# Fitting a helical minibinder to a mycobacterial epoxide hydrolase domain

The surface this binder covers is a largely nonpolar patch of helix, strand and loop on a limonene-1,2-epoxide hydrolase domain-containing protein from Mycobacteriaceae. All structures and outcomes here are model predictions that have not been tested in the laboratory.

Target sequence: MTAEEIVRAEIAAWGSNDVDEVMSHFAEDATFDIGPDWPKLSGRDAIHEMMKAFFAGGKCVDLEIRHLAVDGEVVLMERRDHWVVDGKQMSWPVMGAYEVRDEKITAWREYFYPPKE

Starting binder, 80 residues: SDLSEDELIYLFATRFRIIVAIVALLAEPIDEDDEEEKEDAEYMRDVFANIAKYTLKEARAIFKKIKKIIKKRRRKAAAQ

Predicted complex (target, then binder):
Amino acid sequence: MTAEEIVRAEIAAWGSNDVDEVMSHFAEDATFDIGPDWPKLSGRDAIHEMMKAFFAGGKCVDLEIRHLAVDGEVVLMERRDHWVVDGKQMSWPVMGAYEVRDEKITAWREYFYPPKE
Amino acid sequence: SDLSEDELIYLFATRFRIIVAIVALLAEPIDEDDEEEKEDAEYMRDVFANIAKYTLKEARAIFKKIKKIIKKRRRKAAAQ
Repeated sequence: MTAEEIVRAEIAAWGSNDVDEVMSHFAEDATFDIGPDWPKLSGRDAIHEMMKAFFAGGKCVDLEIRHLAVDGEVVLMERRDHWVVDGKQMSWPVMGAYEVRDEKITAWREYFYPPKE
Repeated sequence: SDLSEDELIYLFATRFRIIVAIVALLAEPIDEDDEEEKEDAEYMRDVFANIAKYTLKEARAIFKKIKKIIKKRRRKAAAQ
């Protein structure tokens, strides 16, 4: 599978609300980063712990890919994430970057709304 | 829930940032000789266990405290 196919499969898996299915696309040594002011998550187990806590807070409806670009093993995307939280539908924009090696995501970076106060 | 859509998005994003920080910070070894670090770890475990229950006001207060813990860890690491 290409890097694009791997990342599209991972993004599509969110709609199942099955954390194990989402995590199946990540390398054991994967990292997650949301900017320099926040500590990076290192390893699939750390990312898995975060994902379980995140999914406990709401139901994913769909991660809507708006635009996607591929640069070798790097996938860049603009998406809108749709969730139900506390019984209310909401959505927000996200810019994401993914690095793929050996058909697994090895680095995941996100930049998202709302901005800091 | 009386939150507007924007307020709910803000709560969810704030909650998410708190989760990321706590998982990252608790994955690091705790300095057993640093009582403040041990107290911060206990606090973070409690927040993590209750993350879905906090109101927006409570989540904002927690977020500020988590930012202070991040800064303390960075200062300690830089001093080594």

The binder's first helix runs from target V85 and M90, past F54 and M50, to the loop bearing W38 and P39, which its third helix also touches. Each mutant is made from, and compared with, the best design so far, called the incumbent.

## A13E, R17K and A24L

How are A13E, R17K and A24L expected to affect binding?

Prediction: Negative, and strongly so. In the starting binder's first helix, A13 grazes target F112 and P114, R17 lies against target W38 and F112, and A24 rests on target P39. The mutant cannot be placed on the target with confidence, so there are no new contacts to interpret. A charge at 13 or extra bulk at 24 might fit poorly, but the cause is unresolved. The starting design stays.

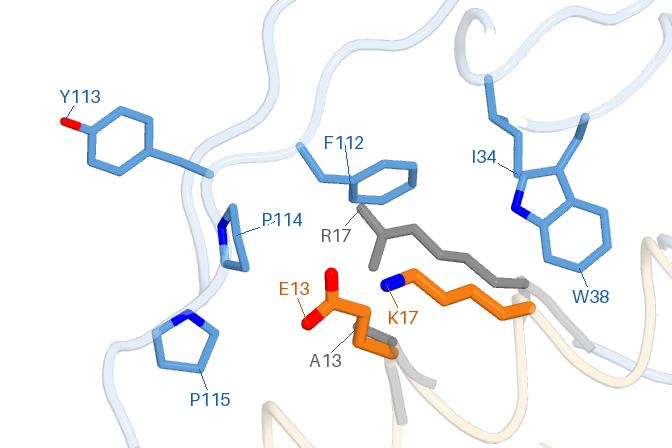
R17K and A13E near target W38, F112 and P114, with old side chains gray, new ones orange and target residues blue. Here and below, any dashes link polar atoms that lie close in one sampled model; the text counts only contacts that most of the models share.

## R17Y

Is R17Y predicted to improve on the incumbent?

Prediction: Yes, an improvement. Arginine touches target W38 and F112, with a backbone hydrogen bond to W38. Tyrosine lies against target I34, W38, P114 and P115 and hydrogen bonds to the F112 backbone, while binder F16 gains target I34. A ring plausibly suits these aromatic and proline neighbours, though the contacts alone do not establish the reason. R17Y is carried forward.

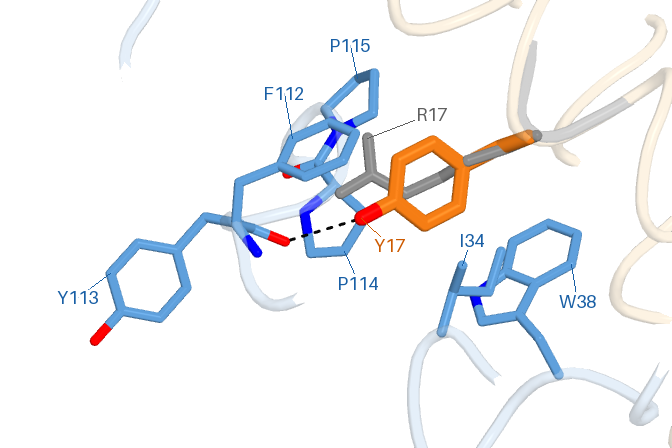
R17Y among target I34, W38, F112, P114 and P115.

## R74I

Does the R74I mutant lose predicted affinity?

Prediction: No, affinity is about preserved. In the third helix, arginine hydrogen bonds to the backbone of target P36 and touches D37. Isoleucine cannot donate that side-chain bond and makes no lasting contact, suggesting that this peripheral link is dispensable. The incumbent stays.

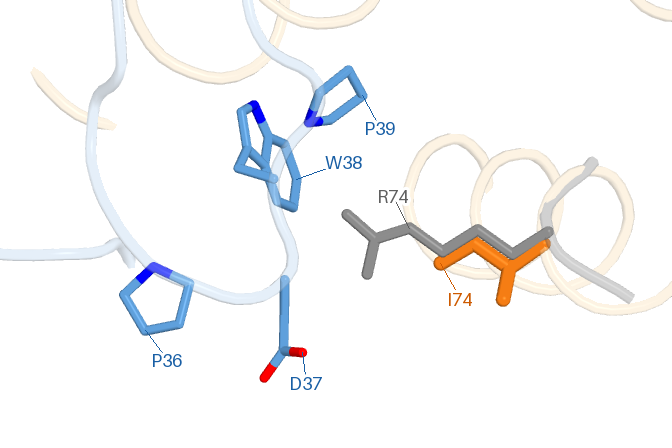
R74I beside target P36 and D37.

## A41E, F63E and I70V

What consequence do A41E, F63E and I70V have for modelled binding?

Prediction: Essentially none. Binder position 41, in the second helix, has no steady target contact either way. In the third helix, E63 keeps phenylalanine's contact with target W38 but loses P115, and V70 keeps target P39 but loses W38. This flank seems to tolerate smaller or charged side chains. None of the mutations is kept.

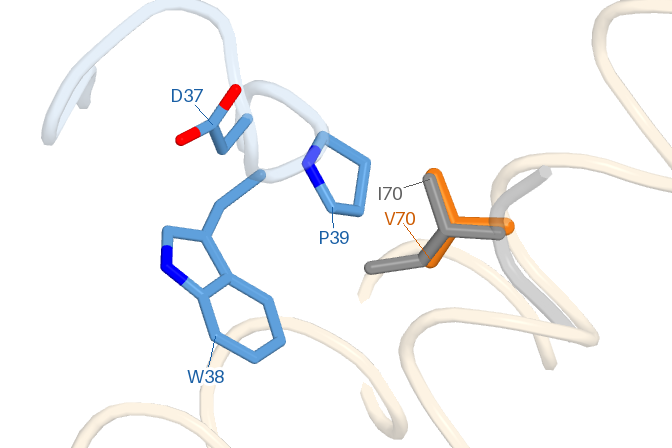
I70V near target W38 and P39.

## Y17K

What is the expected effect of Y17K on binding?

Prediction: Neutral. Lysine gives up tyrosine's contacts with target I34, P114 and P115, but lies against W38 and F112 and makes a backbone hydrogen bond to W38, much as arginine did. Its hydrocarbon stem may substitute for the ring. The contacts do not explain why this ties when tyrosine beat arginine, but the tie makes lysine an unlikely sole cause of the first mutant's collapse. Y17 stays.

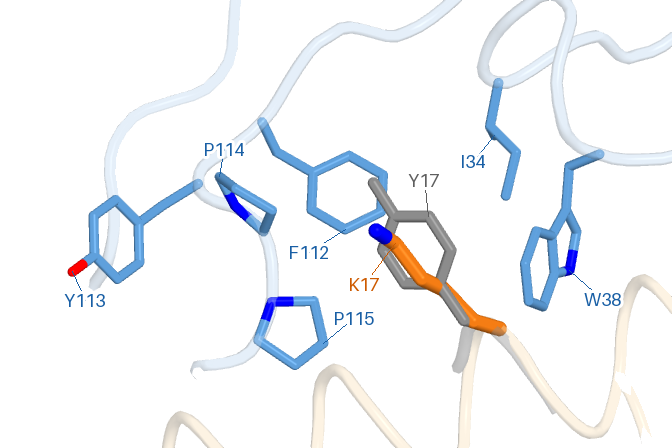
Y17K near target I34, W38 and F112.

## E5R, A13R and L25H

Would E5R, A13R and L25H together be predicted to beat the incumbent?

Prediction: No, they are roughly equal. Along the first helix, R5 trades packing on target M90 for a hydrogen bond to the Q89 backbone. R13 bonds to the backbone of target Y113, where alanine only brushed F112 and P115. H25 loses leucine's contact with target P39. New polar bonds may simply offset lost packing, and the incumbent stays.

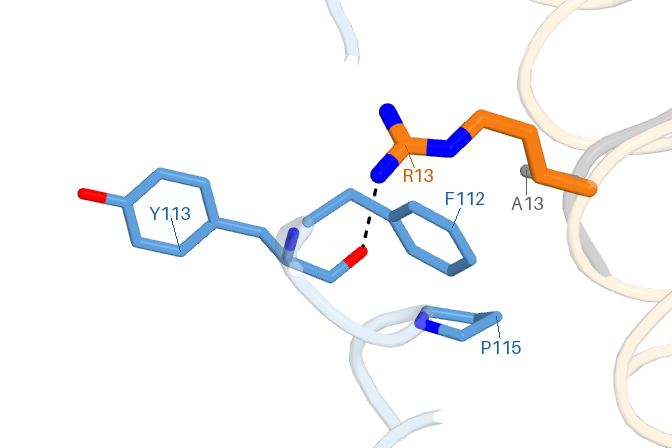
A13R near target F112, Y113 and P115.

## E5A

Does E5A cost the binder any predicted affinity?

Prediction: No, affinity holds about steady. Glutamate, near the start of the first helix, leans on target M90, and alanine is too short to keep that contact. It probably contributes little. The mutation is not adopted.

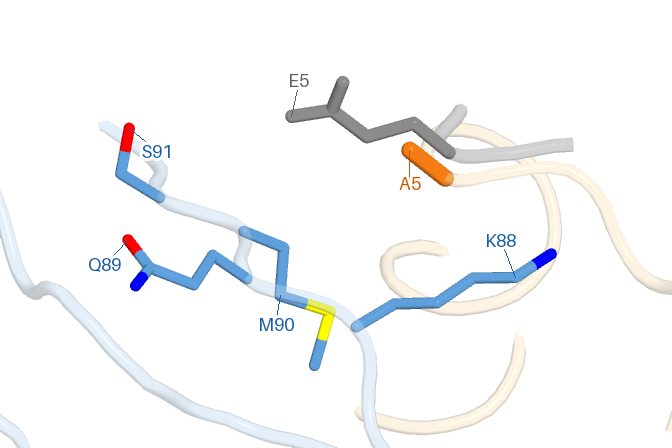
E5A beside target Q89 and M90.

## I9L

What does I9L do to computed binding?

Prediction: Binding is practically unchanged. Both isomers pack from the first helix against target M90 and W92, so these strand residues appear indifferent to where the nonpolar side chain branches. I9 stays.

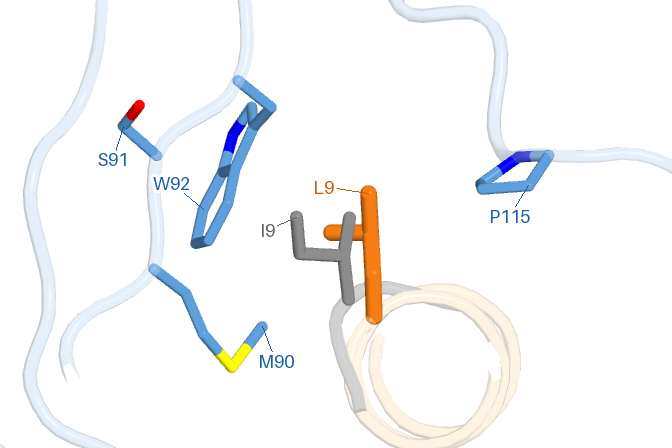
I9L against target M90 and W92.

## E5Q and Y10A

How should E5Q and Y10A affect modelled binding?

Prediction: Neutral. Q5 keeps glutamate's contact with target M90 and adds a hydrogen bond to the Q89 backbone. A10 loses tyrosine's packing on target P115 and its bond to the K116 backbone. Either the changes cancel or these first-helix contacts matter little. Neither mutation is kept.

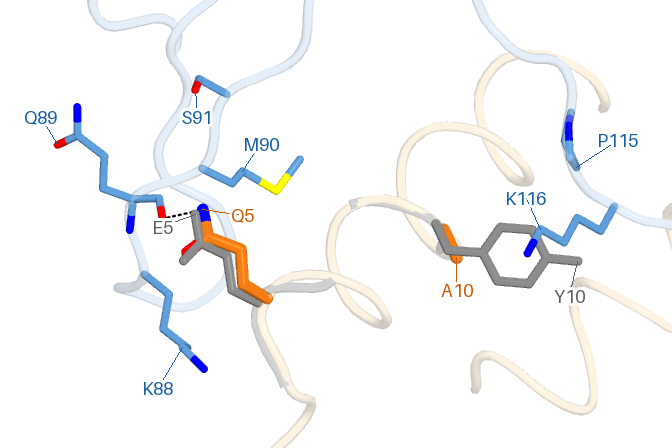
E5Q and Y10A near target Q89, M90, P115 and K116.

## A13L and I70V

Is the mutant with A13L and I70V a predicted advance on the incumbent?

Prediction: Yes, a step forward. Binder A13 only skims target F112 and P115, whereas leucine reaches target W92. V70 keeps target P39 and releases W38, which binder I66 now touches, and binder R74 forms a salt bridge with target D37. Leucine against a tryptophan ring is a plausible source of the gain, especially as I70V appeared in a neutral mutant, but neither mutation is tested alone. Both are carried forward.

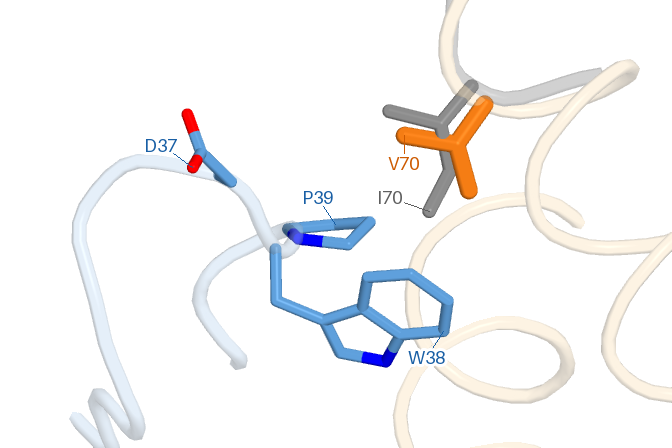
I70V beside target D37, W38 and P39.

## E5D, F16M and K67L

Do E5D, F16M and K67L lower predicted affinity?

Prediction: Yes, affinity is lost. Binder F16, midway along the first helix, contacts target F32, I34, M50, F54 and F112; methionine keeps only F54 and adds W92. D5 exchanges target M90 for a salt bridge with K88. L67, in the third helix, still touches target W38 but loses lysine's salt bridge to E117. Altered central packing or the lost charge pair could be responsible. The incumbent stays.

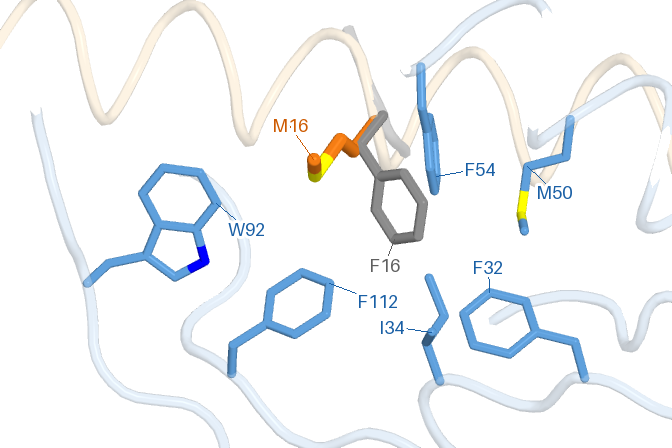
F16M among target F32, I34, M50, F54, W92 and F112.

## R15L and I19H

What follows for modelled binding from R15L and I19H?

Prediction: Binding becomes much weaker. In the first helix, R15 hardly reaches target G57, and leucine makes no steady contact. I19 packs against M50 and A53 on the target's helix, while histidine keeps only A53. A polar ring on this nonpolar surface is the likelier culprit, although R15L may contribute. Both mutations are dropped.

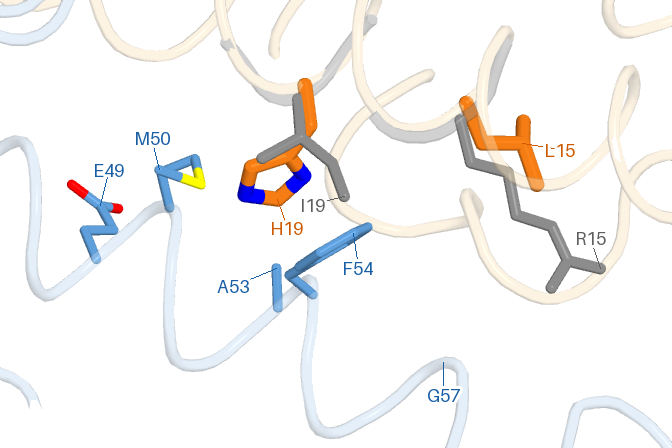
I19H and R15L near target M50, A53 and G57.

## E5L and V20A

What effect are E5L and V20A predicted to have?

Prediction: Negative. L5 touches target M90 just as glutamate does. Binder V20 nestles against target I34, W38 and L41, but alanine loses these and touches M50 instead. Since position 5 has tolerated other changes, an underfilled hollow at 20 is the more probable explanation. The incumbent stays.

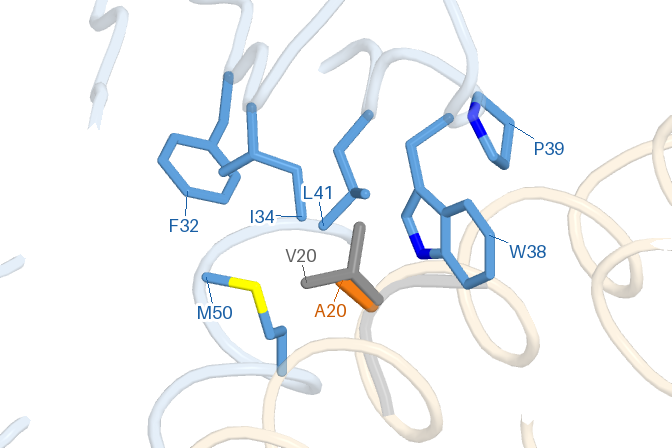
V20A near target I34, W38, L41 and M50.

## F12M, F16L and A52N

Are F12M, F16L and A52N expected to improve on the incumbent?

Prediction: Yes, they improve on it. M12 retains phenylalanine's contacts with target F54, W83, V85, M90 and W92, losing G57. L16 keeps target M50, F54 and F112 but releases F32 and I34. In a binder loop, N52 hydrogen bonds to the backbone of target A53 and touches G57, where alanine made no lasting contact.

Nearby, binder I19 gains target F54, binder V20 gains target F32, and binder R15 bonds to the target G57 backbone. Slimmer nonpolar side chains may let the helix settle while asparagine secures the edge, but the credit cannot be divided. All three are carried forward.

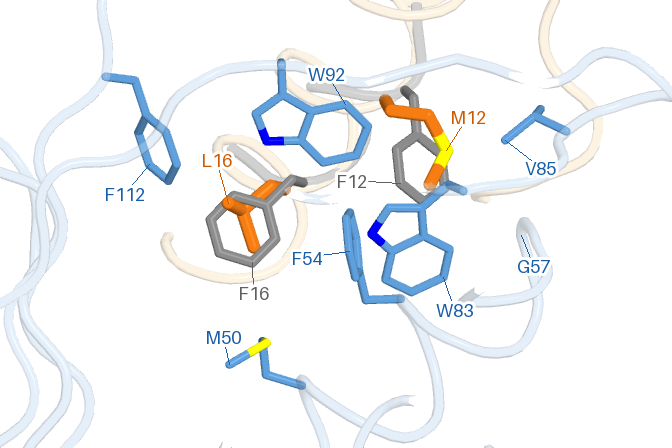
F12M and F16L among target M50, F54, W83, W92 and F112.

## Y17R and R60K

Does the mutant with Y17R and R60K give up predicted affinity?

Prediction: No, it is roughly maintained. In this incumbent, Y17 packs on target I34, W38 and F112 with a backbone hydrogen bond to W38, and arginine reproduces all of this. Position 60, in the third helix, only grazes target E117 either way. Tyrosine's earlier advantage may depend on the surrounding sequence. The incumbent stays.

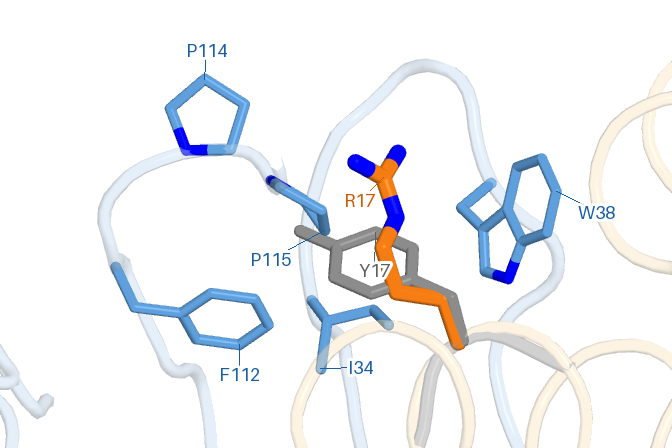
Y17R near target I34, W38 and F112.

## V20Y

How does V20Y change computed binding?

Prediction: Binding becomes weaker. Valine contacts target F32, I34, W38 and L41. Tyrosine adds P39 and M50, plus hydrogen bonds to the backbone of F32, P39 and L41. However, binder L16 loses target M50, binder A21 loses target P39, and binder Y17 loses its bond to target W38. The large ring probably crowds its neighbours out of position, so more contacts need not mean a better fit. V20 stays.

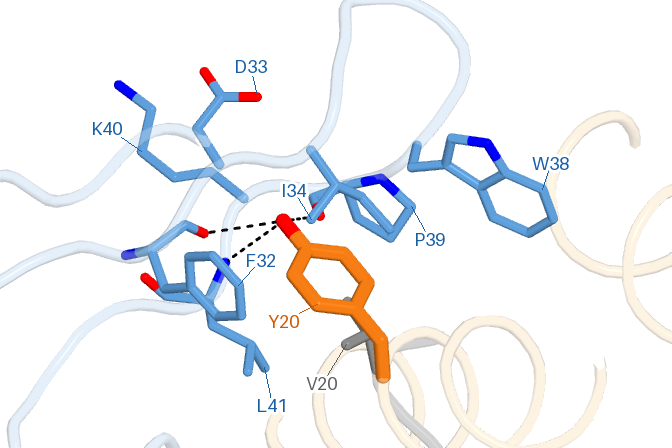
V20Y among target F32, I34, W38, P39 and L41.

## L8E, I19Y and V23K

What do L8E, I19Y and V23K do to predicted binding?

Prediction: Negative, by a wide margin. Along the first helix, E8 keeps target M90 and turns leucine's packing on K88 into a salt bridge. K23 pairs with target E49 but abandons valine's contacts with L41 and A46. Y19 keeps target M50 and loses A53 and F54. Binder M12 and L13 also shed packing on the target's strands. Exposed salt bridges apparently cannot repay the disrupted nonpolar fit, though no single mutation can be blamed. The incumbent stays.

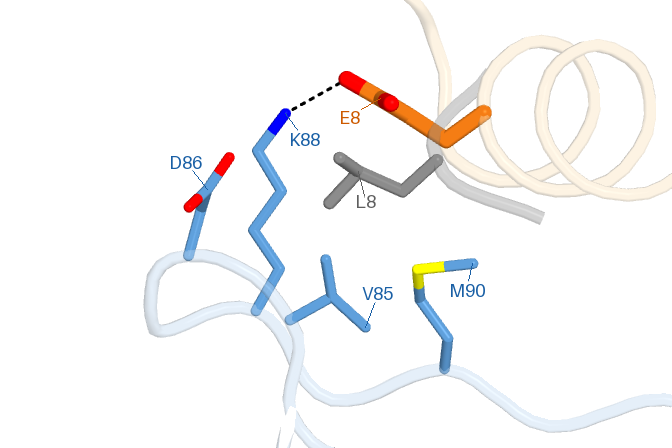
L8E near target K88 and M90.

## The resulting design

The best design carries F12M, A13L, F16L, R17Y, A52N and I70V. It is predicted to bind far better than the starting binder, with a confidently modelled interface.

Final binder: SDLSEDELIYLMLTRLYIIVAIVALLAEPIDEDDEEEKEDAEYMRDVFANINKYTLKEARAIFKKIKKIVKKRRRKAAAQ

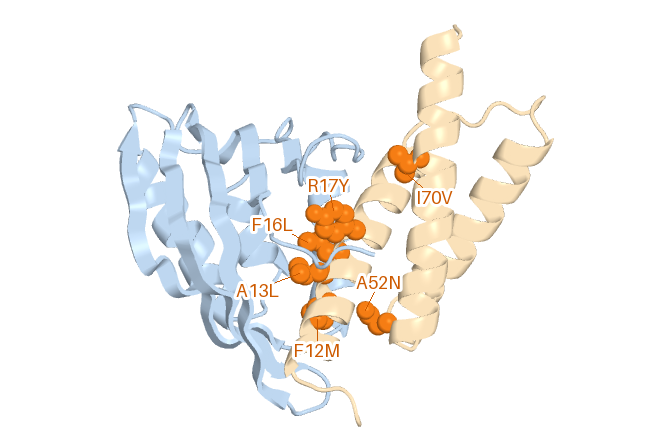
The final complex, with the target pale blue, the binder pale orange and side chains that differ from the start as orange spheres.

## What this target wants from a binder

The predictions favor a continuous nonpolar face on the binder's first helix. L8, I9, M12 and L13 cover the target's strands around M90 and W92, while L16 and I19 meet target M50 and F54. V20 fits beside target I34 and W38, and V23 meets target L41 and A46. Medium-sized nonpolar side chains suit these positions, although much of the evidence comes from combined mutations.

Binder position 17 favors a side chain long enough to lie along target W38 and F112: tyrosine, or in some settings lysine or arginine. Asparagine at 52 can bond to exposed target backbone. Binder positions 5, 10, 63 and 74 appear permissive.

The predictions argue against tyrosine at 20 and, less directly, against alanine there, polar rings at 19, and charges at 8 and 23. They give little reason to trade close nonpolar packing for extra hydrogen bonds or salt bridges.